# Nanobody recognition of a DUF6960 family protein

The target is a DUF6960 family protein from Eubacteriales: MSYINTWGVYQAFQGIDDDMIDIDDRMNFFGMIPNGKIFECVNAGENLTLRYGDKEFRVNPQLYKVVNEPKYKIGDKVNIISKSKIVKITDINWHIKENTPFYFVQEDGKKSTRRYYESELEKLDEL

The starting nanobody, numbered sequentially along its chain, is: QVQLQESGGGLVQAGGSLRLSCAASGNILSIYNMGWYRQAPGKEREFVAAIFSRGGTLYADSVKGRFTISRDNAKNTVYLQMNSLKPEDTAVYYCASGIYDYWGQGTQVTVSS

In silico complex, binder last:
């Protein structure tokens, strides 16, 4: 089964050898704090190429777990319904208990500390 | 529940050494990779070092050759030996496990010039 065009979490800290992340990508991968993040799988061969925003990482498929595709993507502009405020998606994480994505946004030039769920956001309705 | 508790921070002069400890509840070290991160005031949290469940290690370039990560599975503890400390190493140091996004409370390291 090909993982290309799927979305998933990578369990980098769960019981893996140090060779699960391509050696050239390890520093950047652990440096971006991969915990709970939802990646897009954009290429699949012996290793997967996982994308998060403008960064890509080559990883062993063994620790990749497919999740539902998030409704919003990094860089999307969305409205926070309760605030009537347009913000930009900066991070997408997987909520293990609720089996759903949650999001962080850029508000007033800073990444939010509050998570937002899909029901709290809506696509910008420009027309 | 997994709990992580850092200790061993303090004030030290430049060129000095400290050893940080991260005590974990439960038997997670033989199963999970563990990492150290740090955050200086007004800066983003940054990666310092990781130790993998099967013994491999990874270090940020800024600490390579000065810091050593290790673990003692019998004590369920991960260590960060920090030598040749510099003022730019001043930060709160956090240990982390990748499962369920668990972090410790942090321990302050202050390196005076």
């Amino acid at each position: 089964m090909s993982y290309i065009n799927t979305w998933g979490v990578y369990q980098a800290f769960q019981g893996i050898d140090d060779d699960m992340i391509d050696i050239d990508d390890r520093m950047n991968f652990f440096g971006m704090i991969p915990n709970g993040k939802i990646f897009e799988c954009v290429n699949a061969g012996e290793n997967l190429t996982l994308r998060y925003g403008d960064k890509e990482f080559r990883v062993n498929p063994q620790l990749y777990k497919v999740v539902n595709e998030p409704k919003y993507k990094i860089g999307d502009k969305v409205n926070i319904i309760s605030k009537s405020k347009i913000v930009k998606i900066t991070d997408i994480n997987w909520h293990i208990k609720e089996n759903t994505p949650f999001y962080f946004v850029q508000e007033d030039g800073k990444k939010s500390t509050r998570r937002y769920y899909e029901s709290e956001l809506e696509k910008l309705d420009e027309l | 529940q997994v709990q992580l508790q850092e200790s061993g921070g303090g004030l030290v002069q430049a060129g000095g050494s400290l050893r940080l400890s991260c005590a974990a509840s439960g038997n997670i070290l033989s199963i999970y990779n563990m990492g150290w991160y740090r955050q200086a005031p007004g800066k983003e949290r940054e990666f310092v070092a990781a130790i993998f469940s099967r013994g491999g290690t990874l270090y940020a370039d800024s600490v390579k050759g000065r810091f050593t990560i290790s673990r003692d599975n019998a004590k369920n503890t991960v260590y960060l030996q920090m030598n040749s400390l510099k003022p730019e190493d001043t930060a709160v140091y956090y240990c982390a496990s990748g499962i369920y996004d668990y972090w410790g409370q942090g321990t302050q390291v202050t390196v005076s010039s």

All structures and binding effects described here are computed predictions, not measurements.

## CDR2 and the surface around target Phe30

The first mutant has phenylalanine in place of Tyr32, tyrosine in place of Phe52 and arginine in place of Tyr59. It ranks worse than its parent, the starting nanobody. In the parent, Tyr32 of CDR1 rests against target Gln14, while Phe52 of CDR2 lies against target Asp18 and Phe30. The mutant cannot be placed reliably, so the cost cannot be traced to any one mutation.

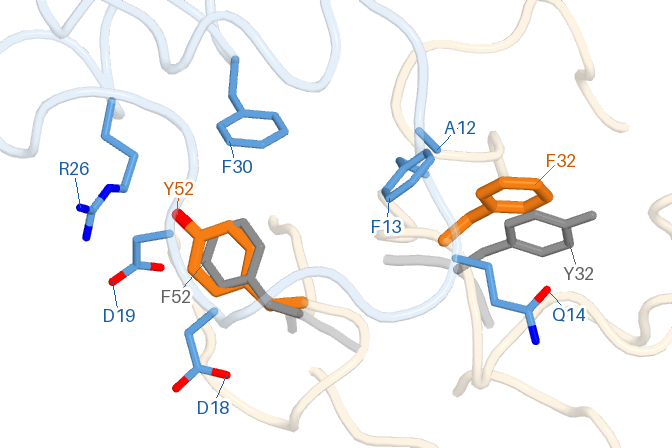
Tyrosine in place of Phe52 and phenylalanine in place of Tyr32 near target Gln14, Asp18 and Phe30, with old side chains gray, new ones orange and target residues blue. These views use one predicted model apiece and draw its polar contacts as dashes; the discussion ignores those that don't recur across predictions.

Isoleucine in place of Phe52, asparagine in place of Gly98 and alanine in place of Ile99 bring a large predicted loss. The ring beside target Phe30 is gone, and alanine offers less surface than the CDR3 isoleucine that met target Gln14. No dependable binding mode emerges.

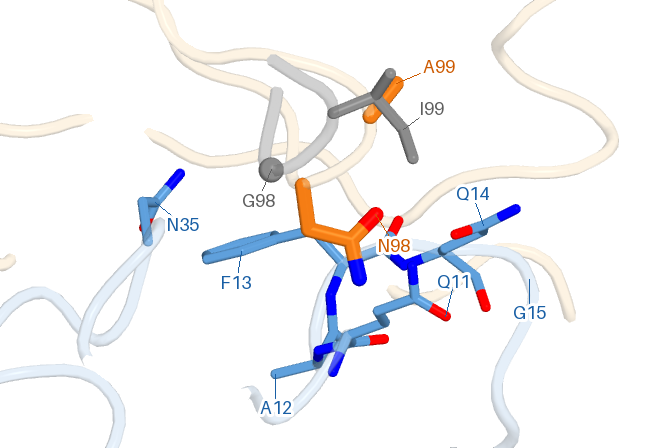
Asparagine in place of Gly98 and alanine in place of Ile99, overlaid on the parent's pose near target Gln14 and Asn35.

With leucine in place of Phe52, aspartate in place of Gly98 and glycine in place of Ile99, the design ranks far worse. Its position on the target is uncertain. Leucine is hydrophobic but lacks a flat face to offer target Phe30, and glycine removes the side chain that reached target Gln14.

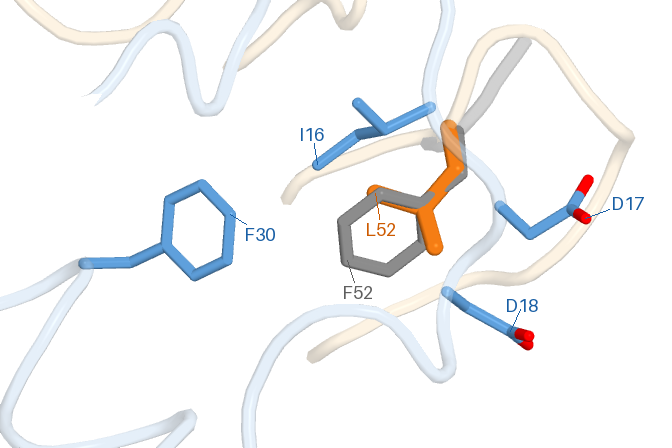
Leucine in place of Phe52, overlaid on the parent's pose near target Asp18 and Phe30.

Phenylalanine in place of Gly35, tryptophan in place of Leu58 and threonine in place of Ser97 give a predicted loss. Of the three original residues, only Leu58 of CDR2 steadily touches the target, at Arg26, Met27 and Phe30. Two large rings may crowd the interface, but the model is too uncertain to show this.

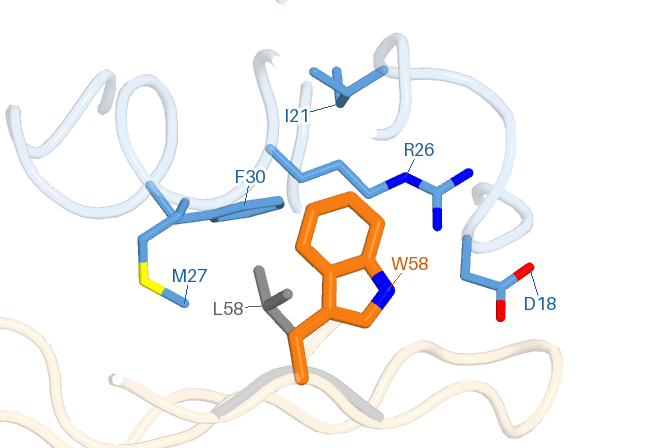
Tryptophan in place of Leu58, overlaid on the parent's pose near target Arg26, Met27 and Phe30.

A mutant with serine in place of Ile31, leucine in place of Phe52 and asparagine in place of Gly98 ranks far worse. No reliable complex is predicted. Ile31 hydrogen-bonds to target Gly15 backbone to backbone, which serine could do too, so the missing ring or the replaced glycine seems the likelier cause.

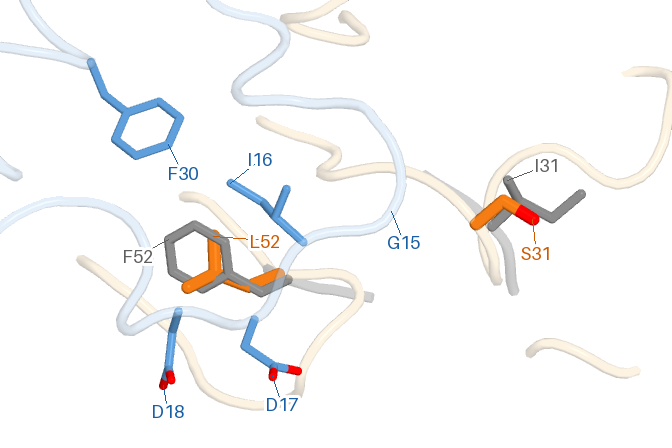
Leucine in place of Phe52 and serine in place of Ile31, overlaid on the parent's pose near target Gly15 and Phe30.

A large predicted loss follows arginine in place of Leu58, aspartate in place of Ser97 and proline in place of Gly98. Although the mutant has no settled placement, chemistry suggests two problems. Arginine brings positive charge toward target Arg26, and proline restricts the CDR3 backbone near target Asn35.

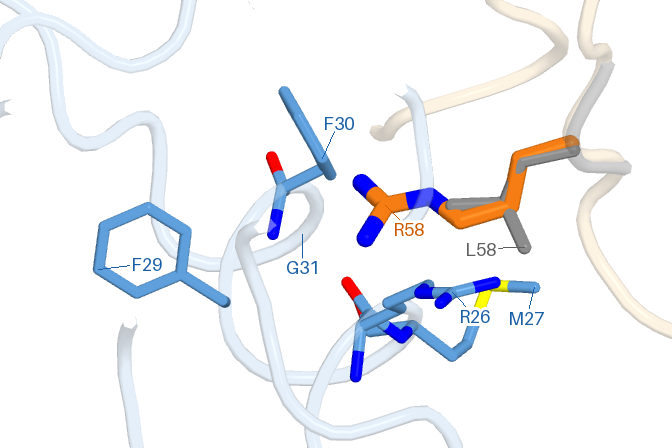
Arginine in place of Leu58, overlaid on the parent's pose near target Arg26, Met27 and Phe30.

Leucine in place of Phe52, threonine in place of Gly56 and glycine in place of Asp101 rank far worse, with no trustworthy docking. In the parent, Gly56 only grazes target Asp18, and Asp101 only grazes target Asn35. Phe52 is the one substantial contact altered, which suggests that its ring matters.

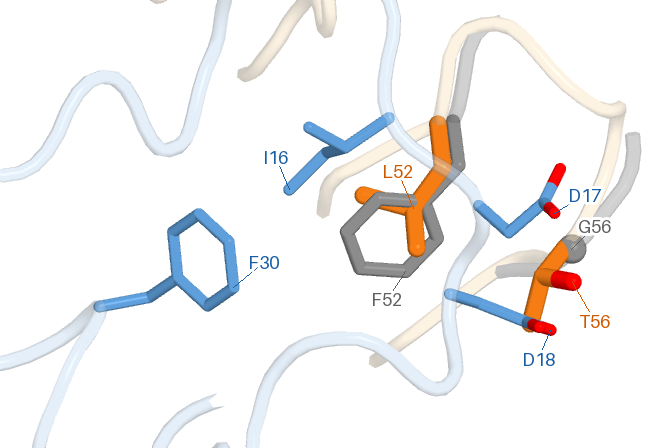
Leucine in place of Phe52 and threonine in place of Gly56, overlaid on the parent's pose near target Asp18 and Phe30.

Serine in place of Tyr32, phenylalanine in place of Met34 and alanine in place of Leu58 produce a large predicted loss. Met34 has no stable contact, but the other two mutations shrink side chains that cover target Gln14 and the Met27–Phe30 patch. The reduced contact surface may explain why no clear arrangement is found.

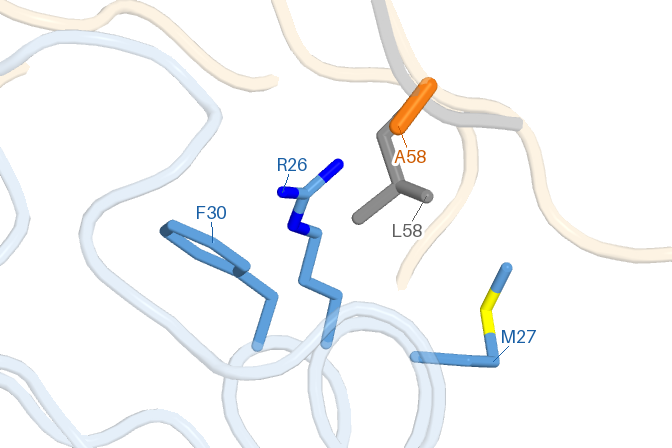
Alanine in place of Leu58, overlaid on the parent's pose near target Arg26, Met27 and Phe30.

The mutant with arginine in place of Gly35, glutamine in place of Phe52 and arginine in place of Tyr59 ranks far worse. Its placement is unresolved. A polar amide is probably a poor partner for target Phe30, and a long, charged side chain may not fit where glycine had none.

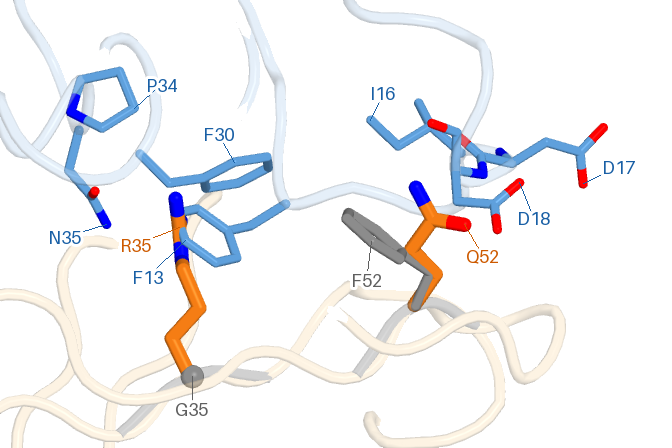
Glutamine in place of Phe52 and arginine in place of Gly35, overlaid on the parent's pose near target Phe30, Pro34 and Asn35.

## CDR3 and the target loops around Ala12 and Asn35

Serine in place of Leu58, isoleucine in place of Ser97 and histidine in place of Tyr100 give a large predicted loss. The complex is poorly defined. Neither CDR3 residue holds a steady contact in the parent, so the simplest inference is that serine cannot replace leucine against target Met27 and Phe30.

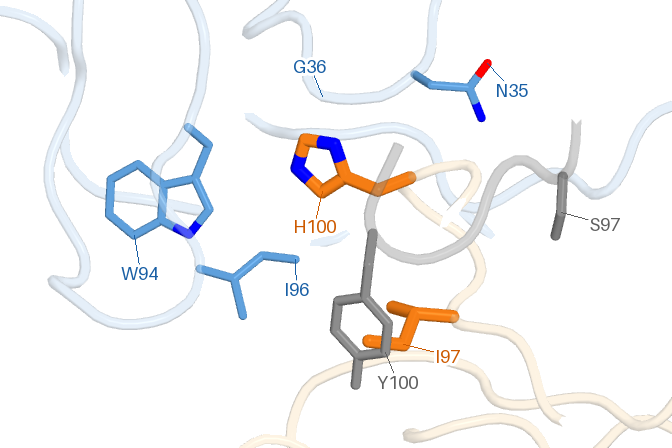
Histidine in place of Tyr100 and isoleucine in place of Ser97 near target Asn35, Trp94 and Ile96.

Glycine in place of Ser30, serine in place of Gly98 and leucine in place of Tyr100 give a large predicted gain, and this mutant becomes the parent. Where Tyr100 had no lasting contact, Leu100 lies against target Gln11 and Ala12 and forms a hydrogen bond from its backbone to target Asn35. Ser98 meets target Phe30, whereas glycine only brushed target Asn35. Position 30 of the binder still has no steady partner.

Elsewhere, binder Asn33 and Phe52 gain contact with target Ile16, and Ser53 with target Gly15, while framework Tyr37 loses its hydrogen bond to the backbone of target Phe30. A better-seated CDR3 probably outweighs that lost bond, although no single mutation can be credited.

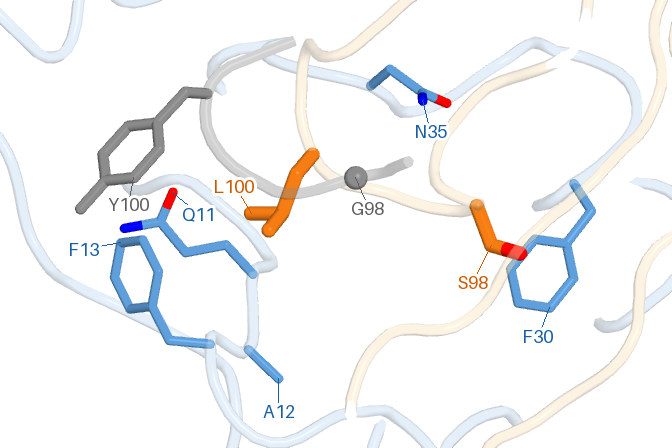
Leucine in place of Tyr100 and serine in place of Gly98 near target Gln11, Ala12, Phe30 and Asn35, with the earlier binder overlaid on the mutant's pose.

Serine in place of Phe52, histidine in place of Arg54 and threonine in place of Asp101 rank far worse than the new parent. There, Phe52 spans target Ile16, Asp17, Asp18 and Phe30, and Arg54 forms salt bridges with target Asp17 and Asp19. Serine is small and histidine mostly neutral, so both anchors probably weaken, and no firm placement remains.

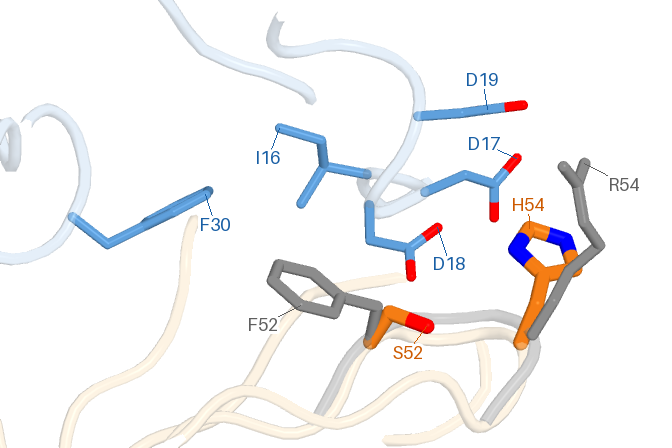
Serine in place of Phe52 and histidine in place of Arg54, overlaid on the parent's pose near target Asp17, Asp19 and Phe30.

With proline in place of Asn33, glutamate in place of Met34 and methionine in place of Leu100, the design ranks better and is carried forward as the parent. Pro33 gives up asparagine's contacts with target Gly15 and Ile16. Glu34 takes over that stretch, which Met34 did not engage, touching Gly15 and hydrogen-bonding to the Ile16 backbone. The longer, flexible Met100 keeps leucine's interactions and also reaches target Phe13.

Binder Ile99 adds target Phe29, and framework Glu44 gains a salt bridge with target Lys111. In exchange, binder Ser53 loses target Gly15 and its hydrogen bond to Asp17, and Leu58 loses target Arg26. The gain belongs to the three mutations together.

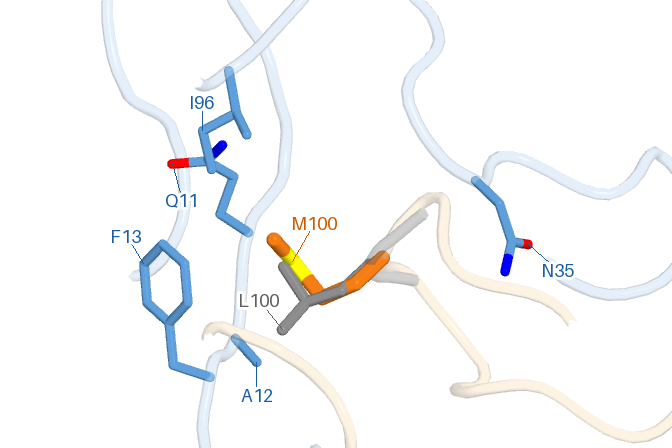
Methionine in place of Leu100 near target Gln11, Ala12, Phe13 and Asn35.

## Both flanks of the target's Tyr10–Asp17 stretch

Glutamate in place of Arg54, glycine in place of Ala96 and lysine in place of Ile99 cause a large predicted loss. Glutamate puts like charge beside target Asp17, arginine's salt-bridge partner. Lysine brings charge to the largely nonpolar site that Ile99 occupies among target Tyr10, Gln11, Ala12, Phe29 and Pro34. Either could explain the absence of a convincing complex.

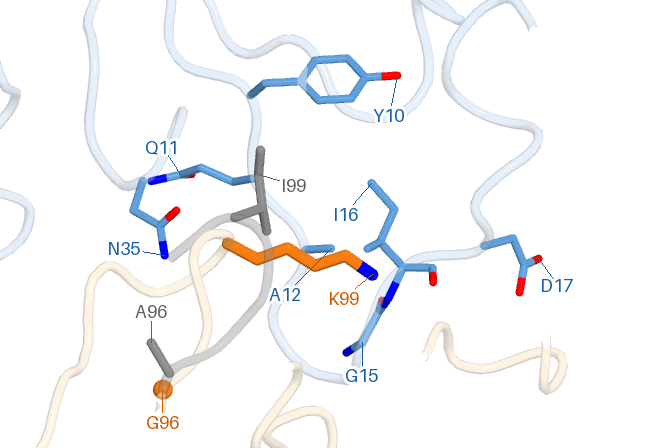
Lysine in place of Ile99 and glycine in place of Ala96, overlaid on the parent's pose near target Tyr10, Ala12 and Asn35.

Phenylalanine in place of Ser53, lysine in place of Asp101 and valine in place of Tyr102 rank far worse. Phe53 touches target Gln14 and Gly15 but lacks serine's two hydrogen bonds to the backbone of target Ile16. Binder Glu34 also loses its bond there, and both it and Tyr32 leave target Gly15. Lys101 only skims target Asn35 and Gly36, where aspartate sat closely, and Val102 drops a faint contact with target Ile96.

Binder Tyr37 regains its hydrogen bond and Leu58 returns to target Arg26, but these apparently cannot offset the loosening around Ile16.

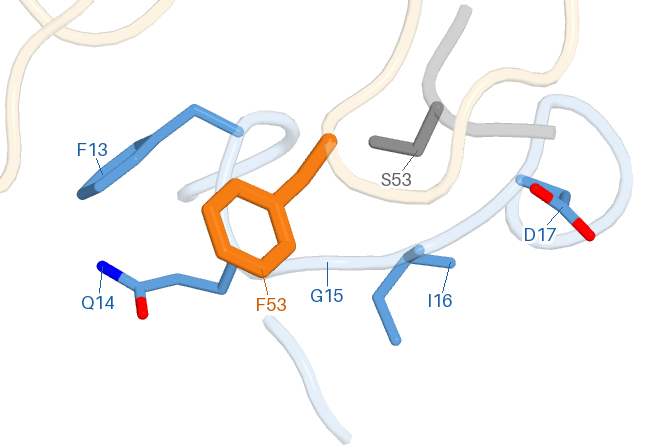
Phenylalanine in place of Ser53 near target Gln14, Gly15 and Ile16.

A large predicted loss accompanies leucine in place of Phe52, glycine in place of Arg54 and tyrosine in place of Asp101. The binder shifts, and neither new CDR2 residue holds the target. Tyr101 trades target Asn35 for Trp94 and Ile96 while keeping Gly36. Binder Tyr32 leaves target Gly15, and the Glu44 salt bridge breaks. The new aromatic contacts seem a poor exchange for the CDR2 anchors.

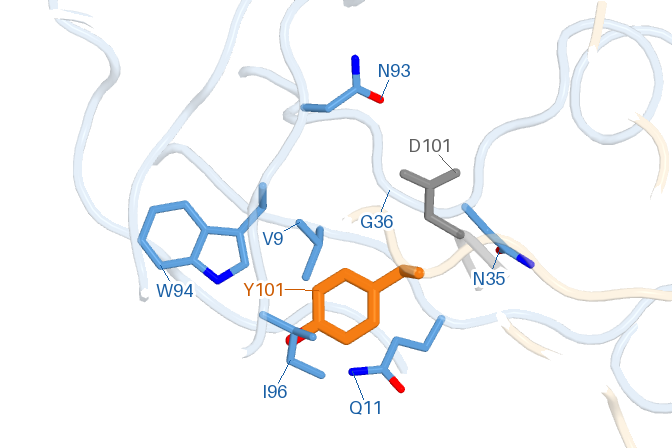
Tyrosine in place of Asp101 near target Gly36, Trp94 and Ile96.

Glycine in place of Ala96, methionine in place of Ser98 and tyrosine in place of Ile99 rank worse. Position 96 stays marginal. Met98 leaves target Phe30 for Tyr10 and Pro34, while Tyr99 moves out of isoleucine's site toward target Phe13 and Ile96. Both bond to the backbone of target Ala12, and Tyr99 also bonds to target Gln11.

Binder Ser53 and Leu58 recover earlier contacts, but Glu34 and Ser53 each lose a hydrogen bond to the target's Ile16 backbone. The bulkier CDR3 may improve one flank at the other's expense.

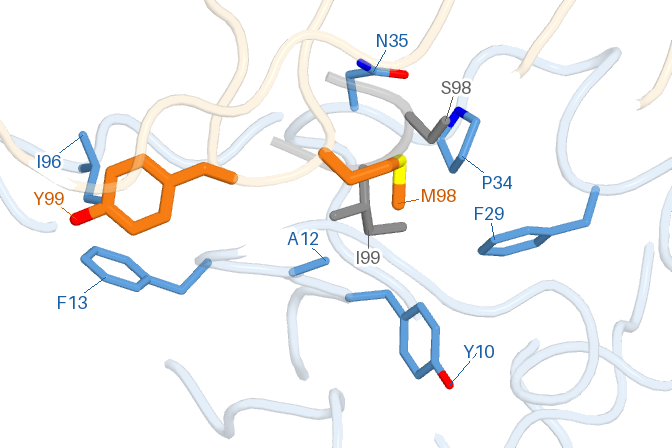
Tyrosine in place of Ile99 and methionine in place of Ser98 near target Tyr10, Ala12 and Phe13, with the parent overlaid on the mutant's pose.

Glycine in place of Tyr32, proline in place of Leu58 and tryptophan in place of Tyr102 give a large predicted loss, with no credible placement. Glycine removes the ring covering target Gln14 and Gly15, and proline may distort the strand facing target Met27 and Phe30. Tyr102 only brushed target Ile96, so tryptophan's effect is unclear.

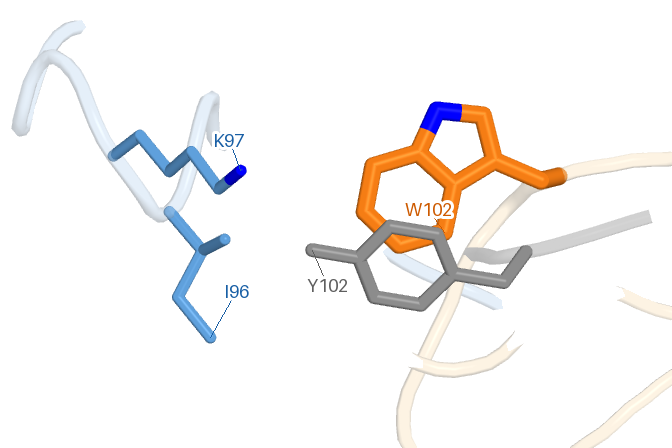
Tryptophan in place of Tyr102, overlaid on the parent's pose near target Ile96 and Lys97.

## The whole interface

The best design carries Gly30, Pro33, Glu34, Ser98 and Met100. It ranks far better than the starting nanobody, and its interface is predicted with confidence.

Its sequence is: QVQLQESGGGLVQAGGSLRLSCAASGNILGIYPEGWYRQAPGKEREFVAAIFSRGGTLYADSVKGRFTISRDNAKNTVYLQMNSLKPEDTAVYYCASSIMDYWGQGTQVTVSS

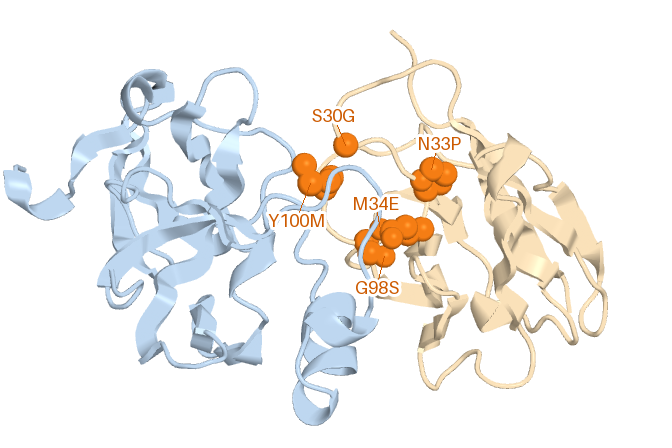
The whole complex, with the target pale blue, the binder pale orange and side chains that differ from the start as orange spheres.

Because every mutant combines three mutations, preferences at single positions are inferences. Around target Met27 and Phe30, the predictions favor hydrophobic cover from binder Phe52, Leu58 and framework Phe47. Every mutant that replaces Phe52 or Leu58 ranks worse, even with tyrosine at 52. Framework Tyr37, Arg45 and Trp103 extend this surface over target Ile33.

Along target Gln14 to Asp17, they favor an aromatic residue at binder position 32, hydrogen bonds from Glu34 and the small Ser53 to the Ile16 backbone, and a positive Arg54 facing Asp17. In CDR3, they favor a small Ser98, a branched hydrophobic Ile99, a flexible nonpolar Met100, and Asp101 beside target Asn35 and Gly36.

The predictions argue against shrinking the hydrophobic anchors, putting charge at binder positions 58 or 99, removing the positive charge at 54, and adding bulk that disturbs the hydrogen bonds to target Ile16.